# Mutating a nanobody against methylmalonyl-CoA mutase

The starting design was a nanobody modelled against a patch of helices and loops on methylmalonyl-CoA mutase. All structures and rankings here come from computation, not from measurements of binding.

Target sequence: MSEDSTRNVRCLVAKVGLDGHDRGAHVITRAFRDAGFEVIYSGLHKAPDEIVQAAVQEDVDVLGISILSGAHNTLVPKIIEGLAEYDAAEDTLVIVGGIIPDEDRADLEAAGVDAIFGPGTPMADTISFIESNAPHRD

Starting nanobody: QVQLVESGGGLVQPGGSLRLSCAASGFTFSKYIMNWYRQVPGQGLEWVTSIKPGGRTNYADSVKGRFTVSRDNPKSTVSLQMNSLKPEDTGVYYCMAYYVRDPPEKHWGQGTQVTVSS

Co-folded model of the target and the binder:
């Protein structure tokens, strides 16, 4: 129960769908760990319900979804719906990383995605966003 | 049955302020993500901001720091405080209620005109 580090943010970094490229997710995972976050990496080829189950079972503060263009319009809303079914949507900061066409960003934001980070986003900006917006657990 | 009614639009000079309101009825307001969009004449619809049931907000880059969205779940209203208005903020502002499901449930208001002109 006690957490000595207080404010230690627990992140799930997830690759969803048929995305076989994990290079970005490993870079993000390492950077998050270096920043002091507790990071769980889901592995490749996870379905939305598997991601939701992991996020709920691990009681994560942040869900970072790494996804290639084209799959995000279907898979991200399914993940958010699943979080809501477990009453976790308000307690989980949802960020999406990857190449997301500008025309698709508004739909994801309207569906409840908290931030979208493109490949050119400095890692420090992503880390600062999490630090400023992650739910407090203590 | 479902209604979203925007109000508070008008004509304002650059640098001025307006407060938009959206009154909702016919659905369980407290469960919906509320959004503001705007339509610039001759251009497409642009997402402006969202506010989740629990109050967490998100904003388009073009309005961050100038616009503040808020909601009052007991009164079923969402408001948009618009400060430091610019001519490029001119447009018809719509509220949209979004419920995450398959397919997503979306309800749109009729819009309110905001004109920023010297």
């Amino acid at each position: 129960m006690s957490e000595d580090s207080t404010r230690n943010v627990r992140c799930l970094v997830a690759k969803v769908g048929l995305d076989g490229h994990d290079r970005g997710a490993h870079v993000i995972t390492r950077a998050f760990r270096d920043a002091g976050f507790e990071v769980i990496y889901s592995g490749l080829h996870k379905a939305p319900d598997e991601i939701v189950q992991a996020a709920v079972q691990e009681d994560v503060d942040v869900l970072g979804i790494s996804i290639l263009s084209g799959a995000h319009n279907t898979l991200v809303p399914k993940i958010i719906e699943g979080l809501a079914e477990y009453d976790a949507a308000e307690d989980t900061l949802v960020i999406v990383g990857g190449i997301i066409p500008d025309e698709d960003r508004a739909d994801l934001e309207a569906a409840g995605v908290d931030a979208i980070f493109g490949p050119g986003t400095p890692m420090a900006d992503t880390i600062s966003f999490i630090e400023s917006n992650a739910p407090h657990r203590d | 049955q479902v209604q979203l009614v925007e109000s508070g639009g008008g004509l304002v000079q650059p640098g001025g302020s307006l407060r938009l309101s959206c009154a909702a009825s016919g659905f369980t307001f407290s469960k919906y993500i509320m959004n503001w969009y705007r339509q610039v004449p001759g251009q497409g619809l642009e997402w402006v901001t969202s506010i989740k049931p629990g109050g967490r907000t998100n904003y388009a880059d073009s309005v961050k720091g100038r616009f503040t969205v808020s909601r009052d779940n007991p009164k079923s209203t969402v408001s948009l405080q618009m400060n430091s208005l610019k001519p490029e903020d001119t447009g018809v502002y719509y509220c949209m209620a979004y419920y995450v499901r398959d397919p997503p449930e979306k309800h749109w208001g009729q819009g309110t005109q905001v004109t920023v002109s010297s």

Numbering is sequential along each chain, rather than following an antibody scheme. In the nanobody's CDR1, Ile33 and Asn35 rested against target Ala111 and Ala110, respectively, while framework Trp47 covered target Ala106 and Glu109. In CDR2, Lys52 and Arg56 formed salt bridges with target Asp114, and Gly54 and Asn58 supplied hydrogen bonds. In CDR3, Tyr98 met target Ala110 and Ala111, and Val100 met target Ile80 and Glu81.

Each variant was compared with the best design so far, called the parent sequence.

## 1. I33D

Ile33, which touched target Ala111, was replaced with aspartate. The variant ranked lower, and no reliable binding pose emerged. A carboxylate is costly to strip of water and was probably a poor partner for alanine's methyl group.

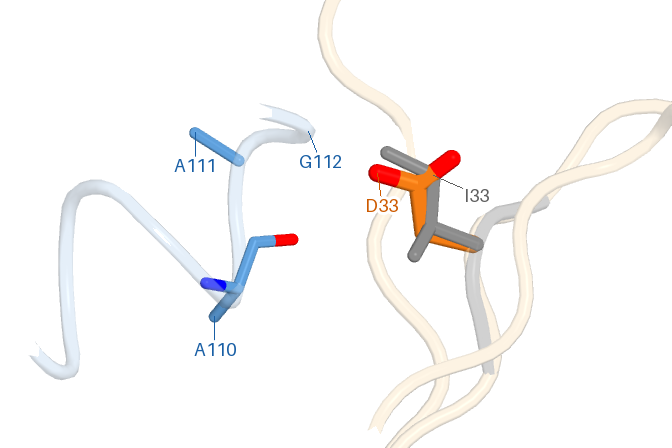
I33D overlaid on the parent's pose near target Ala110, Ala111 and Gly112, with the old side chain gray, the new one orange and target residues blue. Each close-up shows one of several predicted models, with close polar atoms joined by dashes; the text counts only contacts that most of the models share.

## 2. I33K

Lysine next replaced the same isoleucine beside target Ala111. Predicted affinity decreased, and the nanobody's placement was uncertain. With both charges disfavored, the position appeared to need a nonpolar contact.

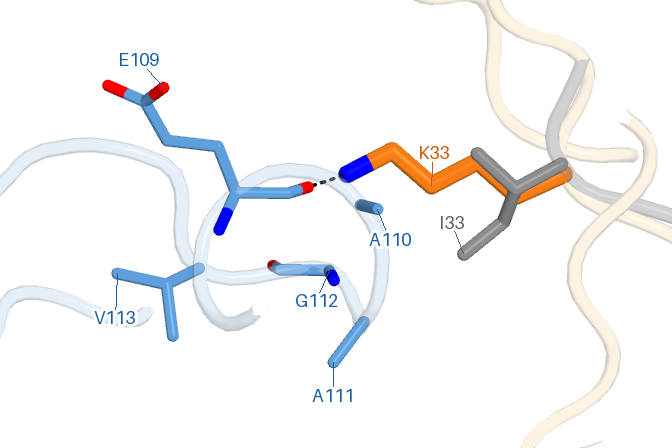
I33K beside target residues Glu109 through Val113.

## 3. N35T

Asn35, lying against target Ala110, became threonine. The predicted effect was negative, with no dependable model of the contacts. Threonine is shorter and branches near the backbone, so it may have lacked the amide's reach.

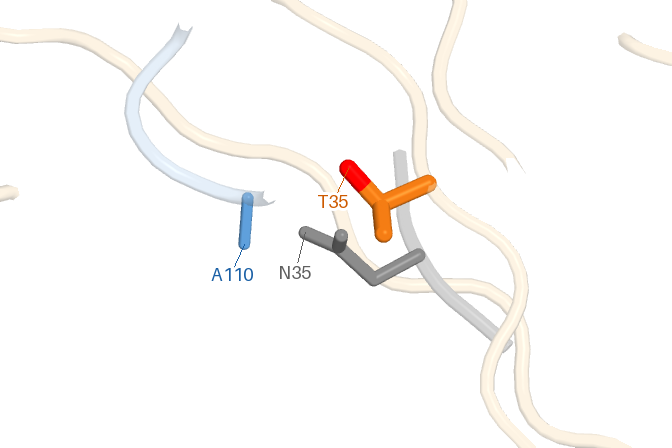
N35T beside target Ala110.

## 4. I33L

This mutation exchanged Ile33 for its isomer leucine at the contact with target Ala111. The variant ranked lower and could not be placed with confidence. Because leucine keeps the size and hydrophobicity but moves the branch point, shape probably mattered too.

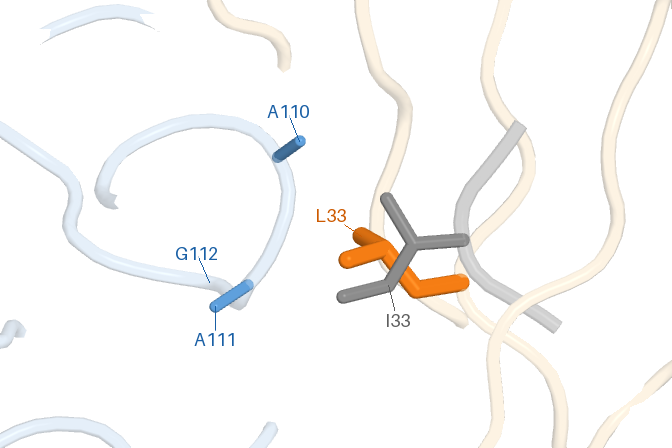
I33L near target Ala110, Ala111 and Gly112.

## 5. I33Y

Tyrosine introduced an aromatic ring where Ile33 met target Ala111. Predicted affinity decreased, leaving no trustworthy pose. The ring may have been too bulky; together, the four substitutions suggested a close fit around isoleucine.

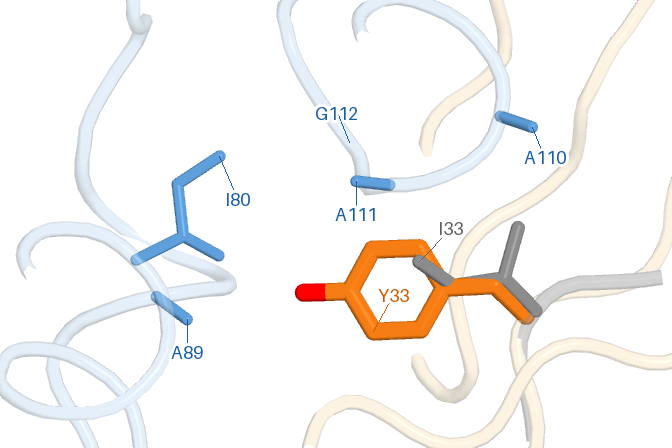
I33Y among target Ile80, Ala89, Ala110, Ala111 and Gly112.

## 6. N58S

Asn58, which hydrogen-bonded to the backbone of target Val113 and Asp114, was shortened to serine. The predicted effect was negative, and the binding geometry was unresolved. An amide can donate and accept hydrogen bonds through separate atoms, an arrangement serine's hydroxyl probably could not reproduce.

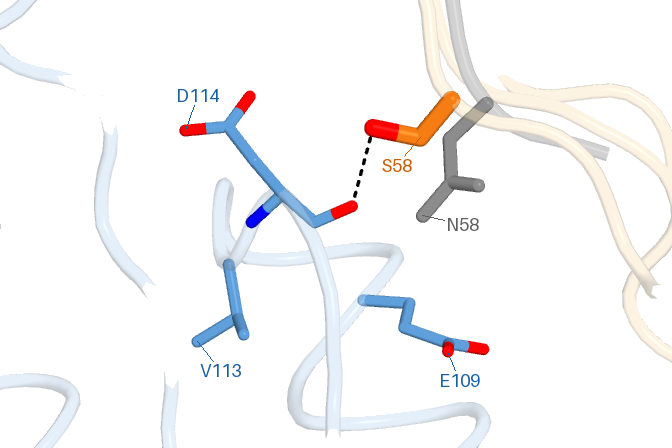
N58S near target Glu109, Val113 and Asp114.

## 7. V100I

Isoleucine added one carbon to Val100, which sat against target Ile80 and Glu81. This variant ranked lower, so the starting design remained the parent sequence. No reliable pose was available, but there may have been little spare room against the helix.

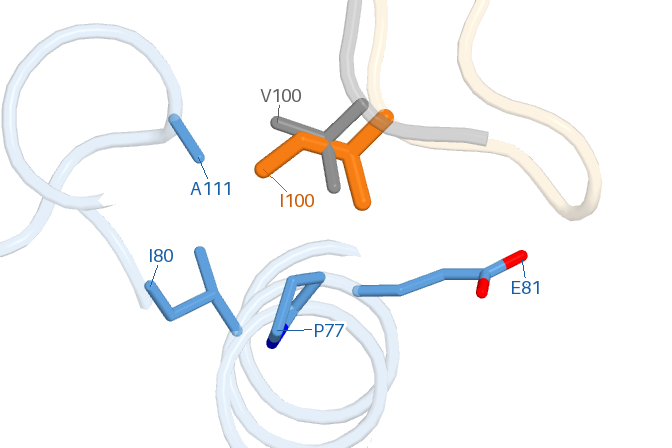
V100I near target Pro77, Ile80, Glu81 and Ala111.

## 8. P104Y

Pro104 in CDR3, which had no consistent contact with the target, became tyrosine. Predicted affinity increased, and P104Y entered the parent sequence.

Tyr104 likewise found no regular partner, while binder Tyr98 lost contact with target Ala110 and binder Val100 with target Glu81. These contacts did not explain the gain. Removing proline's backbone constraint may have let the loop settle differently.

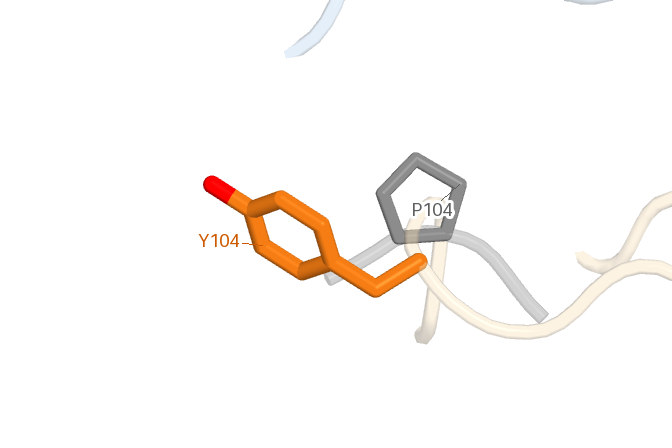
P104Y, with no target residue close enough to be drawn.

## 9. G54Y

Tyrosine replaced Gly54, whose backbone hydrogen-bonded to target Glu90. The variant ranked far lower and had no convincing pose. Glycine permits backbone angles that other residues disfavor, so tyrosine may have distorted CDR2 or simply crowded the interface.

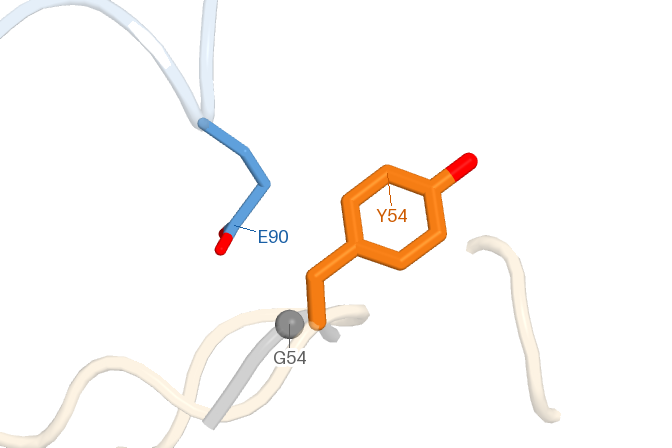
G54Y beside target Glu90.

## 10. D102Y

Asp102, a CDR3 residue without a persistent target contact, was changed to tyrosine. The predicted effect was strongly positive, and D102Y was carried forward alongside P104Y.

The backbone of Tyr102 now hydrogen-bonded to target Glu81. Elsewhere, binder Tyr37 gained contact with target Ala110, binder Arg101 with target Glu81, and binder Tyr104 with target Pro77. Removing a negative charge plausibly allowed CDR3 to approach this acidic helix.

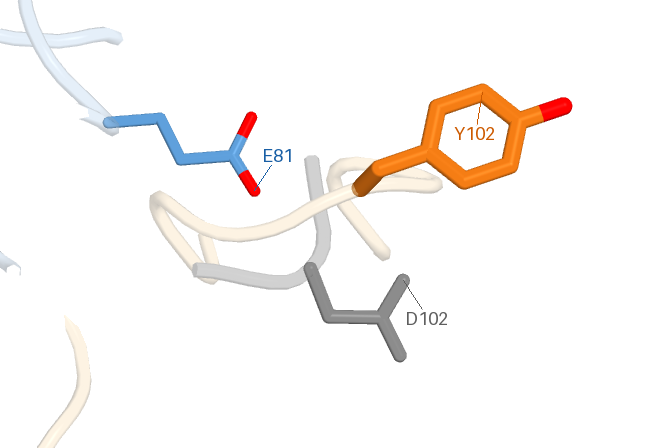
D102Y beside target Glu81.

## 11. Y98M

Tyr98, which touched target Ala111 in the parent sequence, became methionine. Predicted affinity decreased sharply, and the complex could not be modelled reliably. A flexible hydrophobic chain apparently could not substitute for tyrosine's broad, rigid ring.

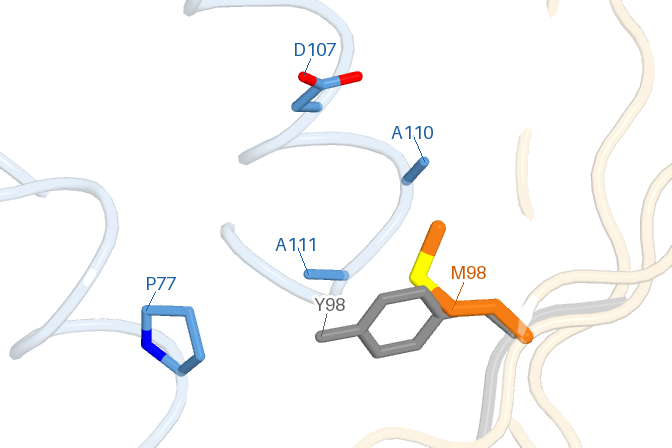
Y98M overlaid on the parent's pose near target Pro77, Asp107, Ala110 and Ala111.

## 12. P53Y

Pro53 in CDR2, resting against target Glu90 in the parent sequence, was exchanged for tyrosine. The variant ranked far lower.

Tyr53 instead touched target Ala84 and Ala89. Binder Ser50 gained a hydrogen bond to the backbone of target Glu109, while binder Arg56 gained one from its own backbone to target Glu90 but lost contact with target Leu93. The contacts alone did not explain so large a decline; proline may have been holding CDR2 in a favorable shape.

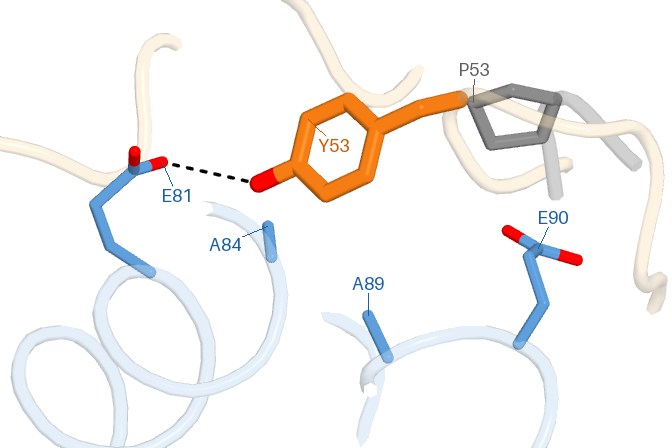
P53Y near target Glu81, Ala84, Ala89 and Glu90.

## 13. Y102A

Tyr102, whose backbone bonded to target Glu81, was trimmed to alanine. The ranking was essentially unchanged, and the parent sequence kept tyrosine.

Ala102 preserved the backbone hydrogen bond, although binder Arg56 lost contact with target Leu93 and binder Val100 with target Ile80. The ring thus appeared dispensable, suggesting that D102Y had helped mainly by removing aspartate.

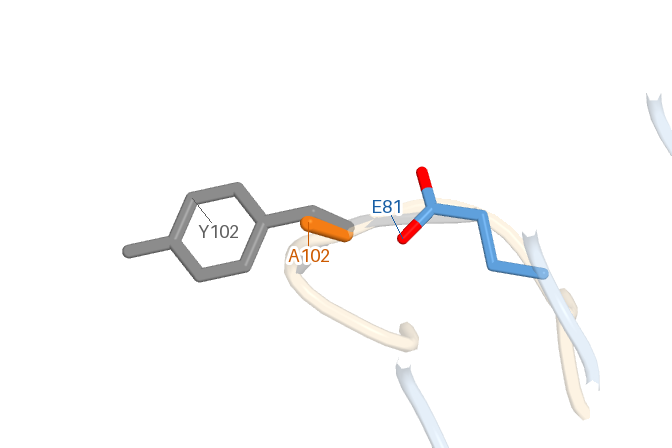
Y102A beside target Glu81.

## 14. Y98I

Isoleucine took the place of Tyr98 against target Ala111. The predicted effect was strongly negative, with no dependable pose. As with methionine, hydrophobicity alone seemed insufficient.

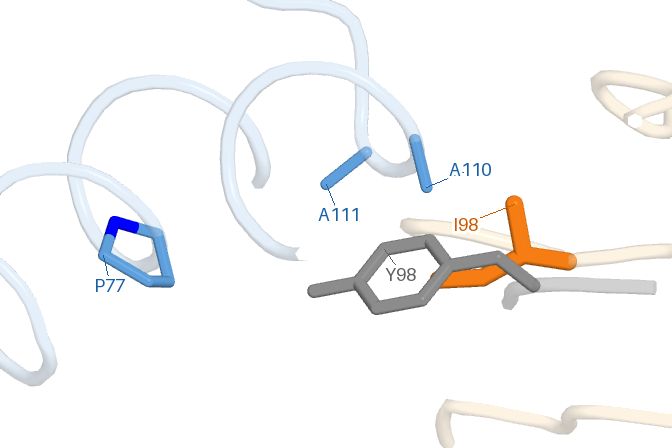
Y98I near target Pro77, Ala110 and Ala111.

## 15. Y98G

Glycine removed the side chain with which Tyr98 met target Ala111. Predicted affinity decreased greatly, and the nanobody's position was uncertain. The mutation probably left a gap and loosened CDR3. All three replacements removed both ring and hydroxyl, so their separate roles remained unknown.

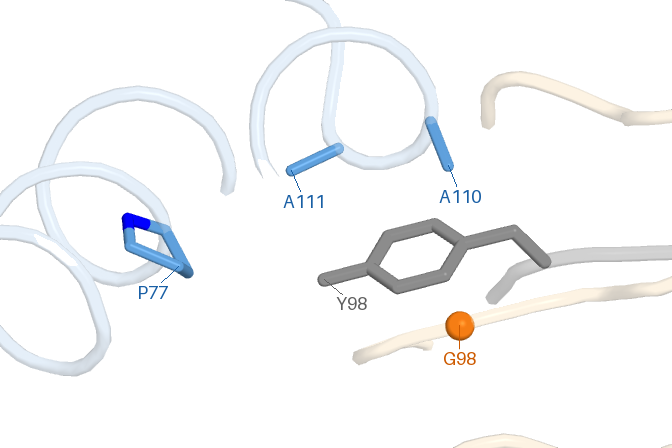
Y98G near target Pro77, Ala110 and Ala111.

## The final design and what the target favors

The best design was variant 10, carrying P104Y and D102Y. It ranked far higher than the start and had a confidently predicted interface. In that model, binder Tyr104 touched target Pro77 and hydrogen-bonded to target Glu81, while binder Arg101 and Lys106 formed salt bridges with target Glu85 and Asp107, respectively.

Final nanobody: QVQLVESGGGLVQPGGSLRLSCAASGFTFSKYIMNWYRQVPGQGLEWVTSIKPGGRTNYADSVKGRFTVSRDNPKSTVSLQMNSLKPEDTGVYYCMAYYVRYPYEKHWGQGTQVTVSS

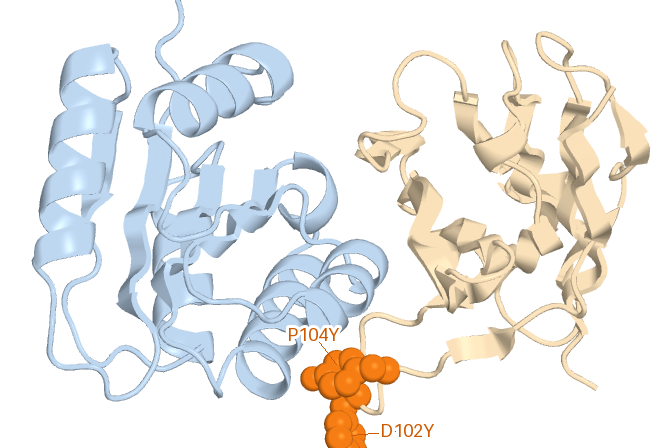
The final complex, with the target pale blue, the nanobody pale orange and the side chains introduced by D102Y and P104Y as orange spheres.

The predictions favor closely fitted side chains over target Ala106, Ala110 and Ala111: branched, nonpolar Ile33, the amide of Asn35, and aromatic Tyr37, Trp47 and Tyr98. Against target Ile80, they prefer the binder's compact Val100 to isoleucine. Around target Glu90 and Asp114, the favored CDR2 combines positive Lys52 and Arg56 with hydrogen-bonding Asn58 and retains Pro53 and Gly54. The roles of Tyr37, Trp47 and the basic residues rest on modelled contacts alone.

In CDR3, the predictions favor tyrosine over proline at 104 and a neutral residue at 102, where alanine served about as well as tyrosine. They disfavor aspartate at 102, charge or altered shape at 33, shorter side chains at 35 and 58, bulky rings at 53 and 54, and nonaromatic replacements at 98.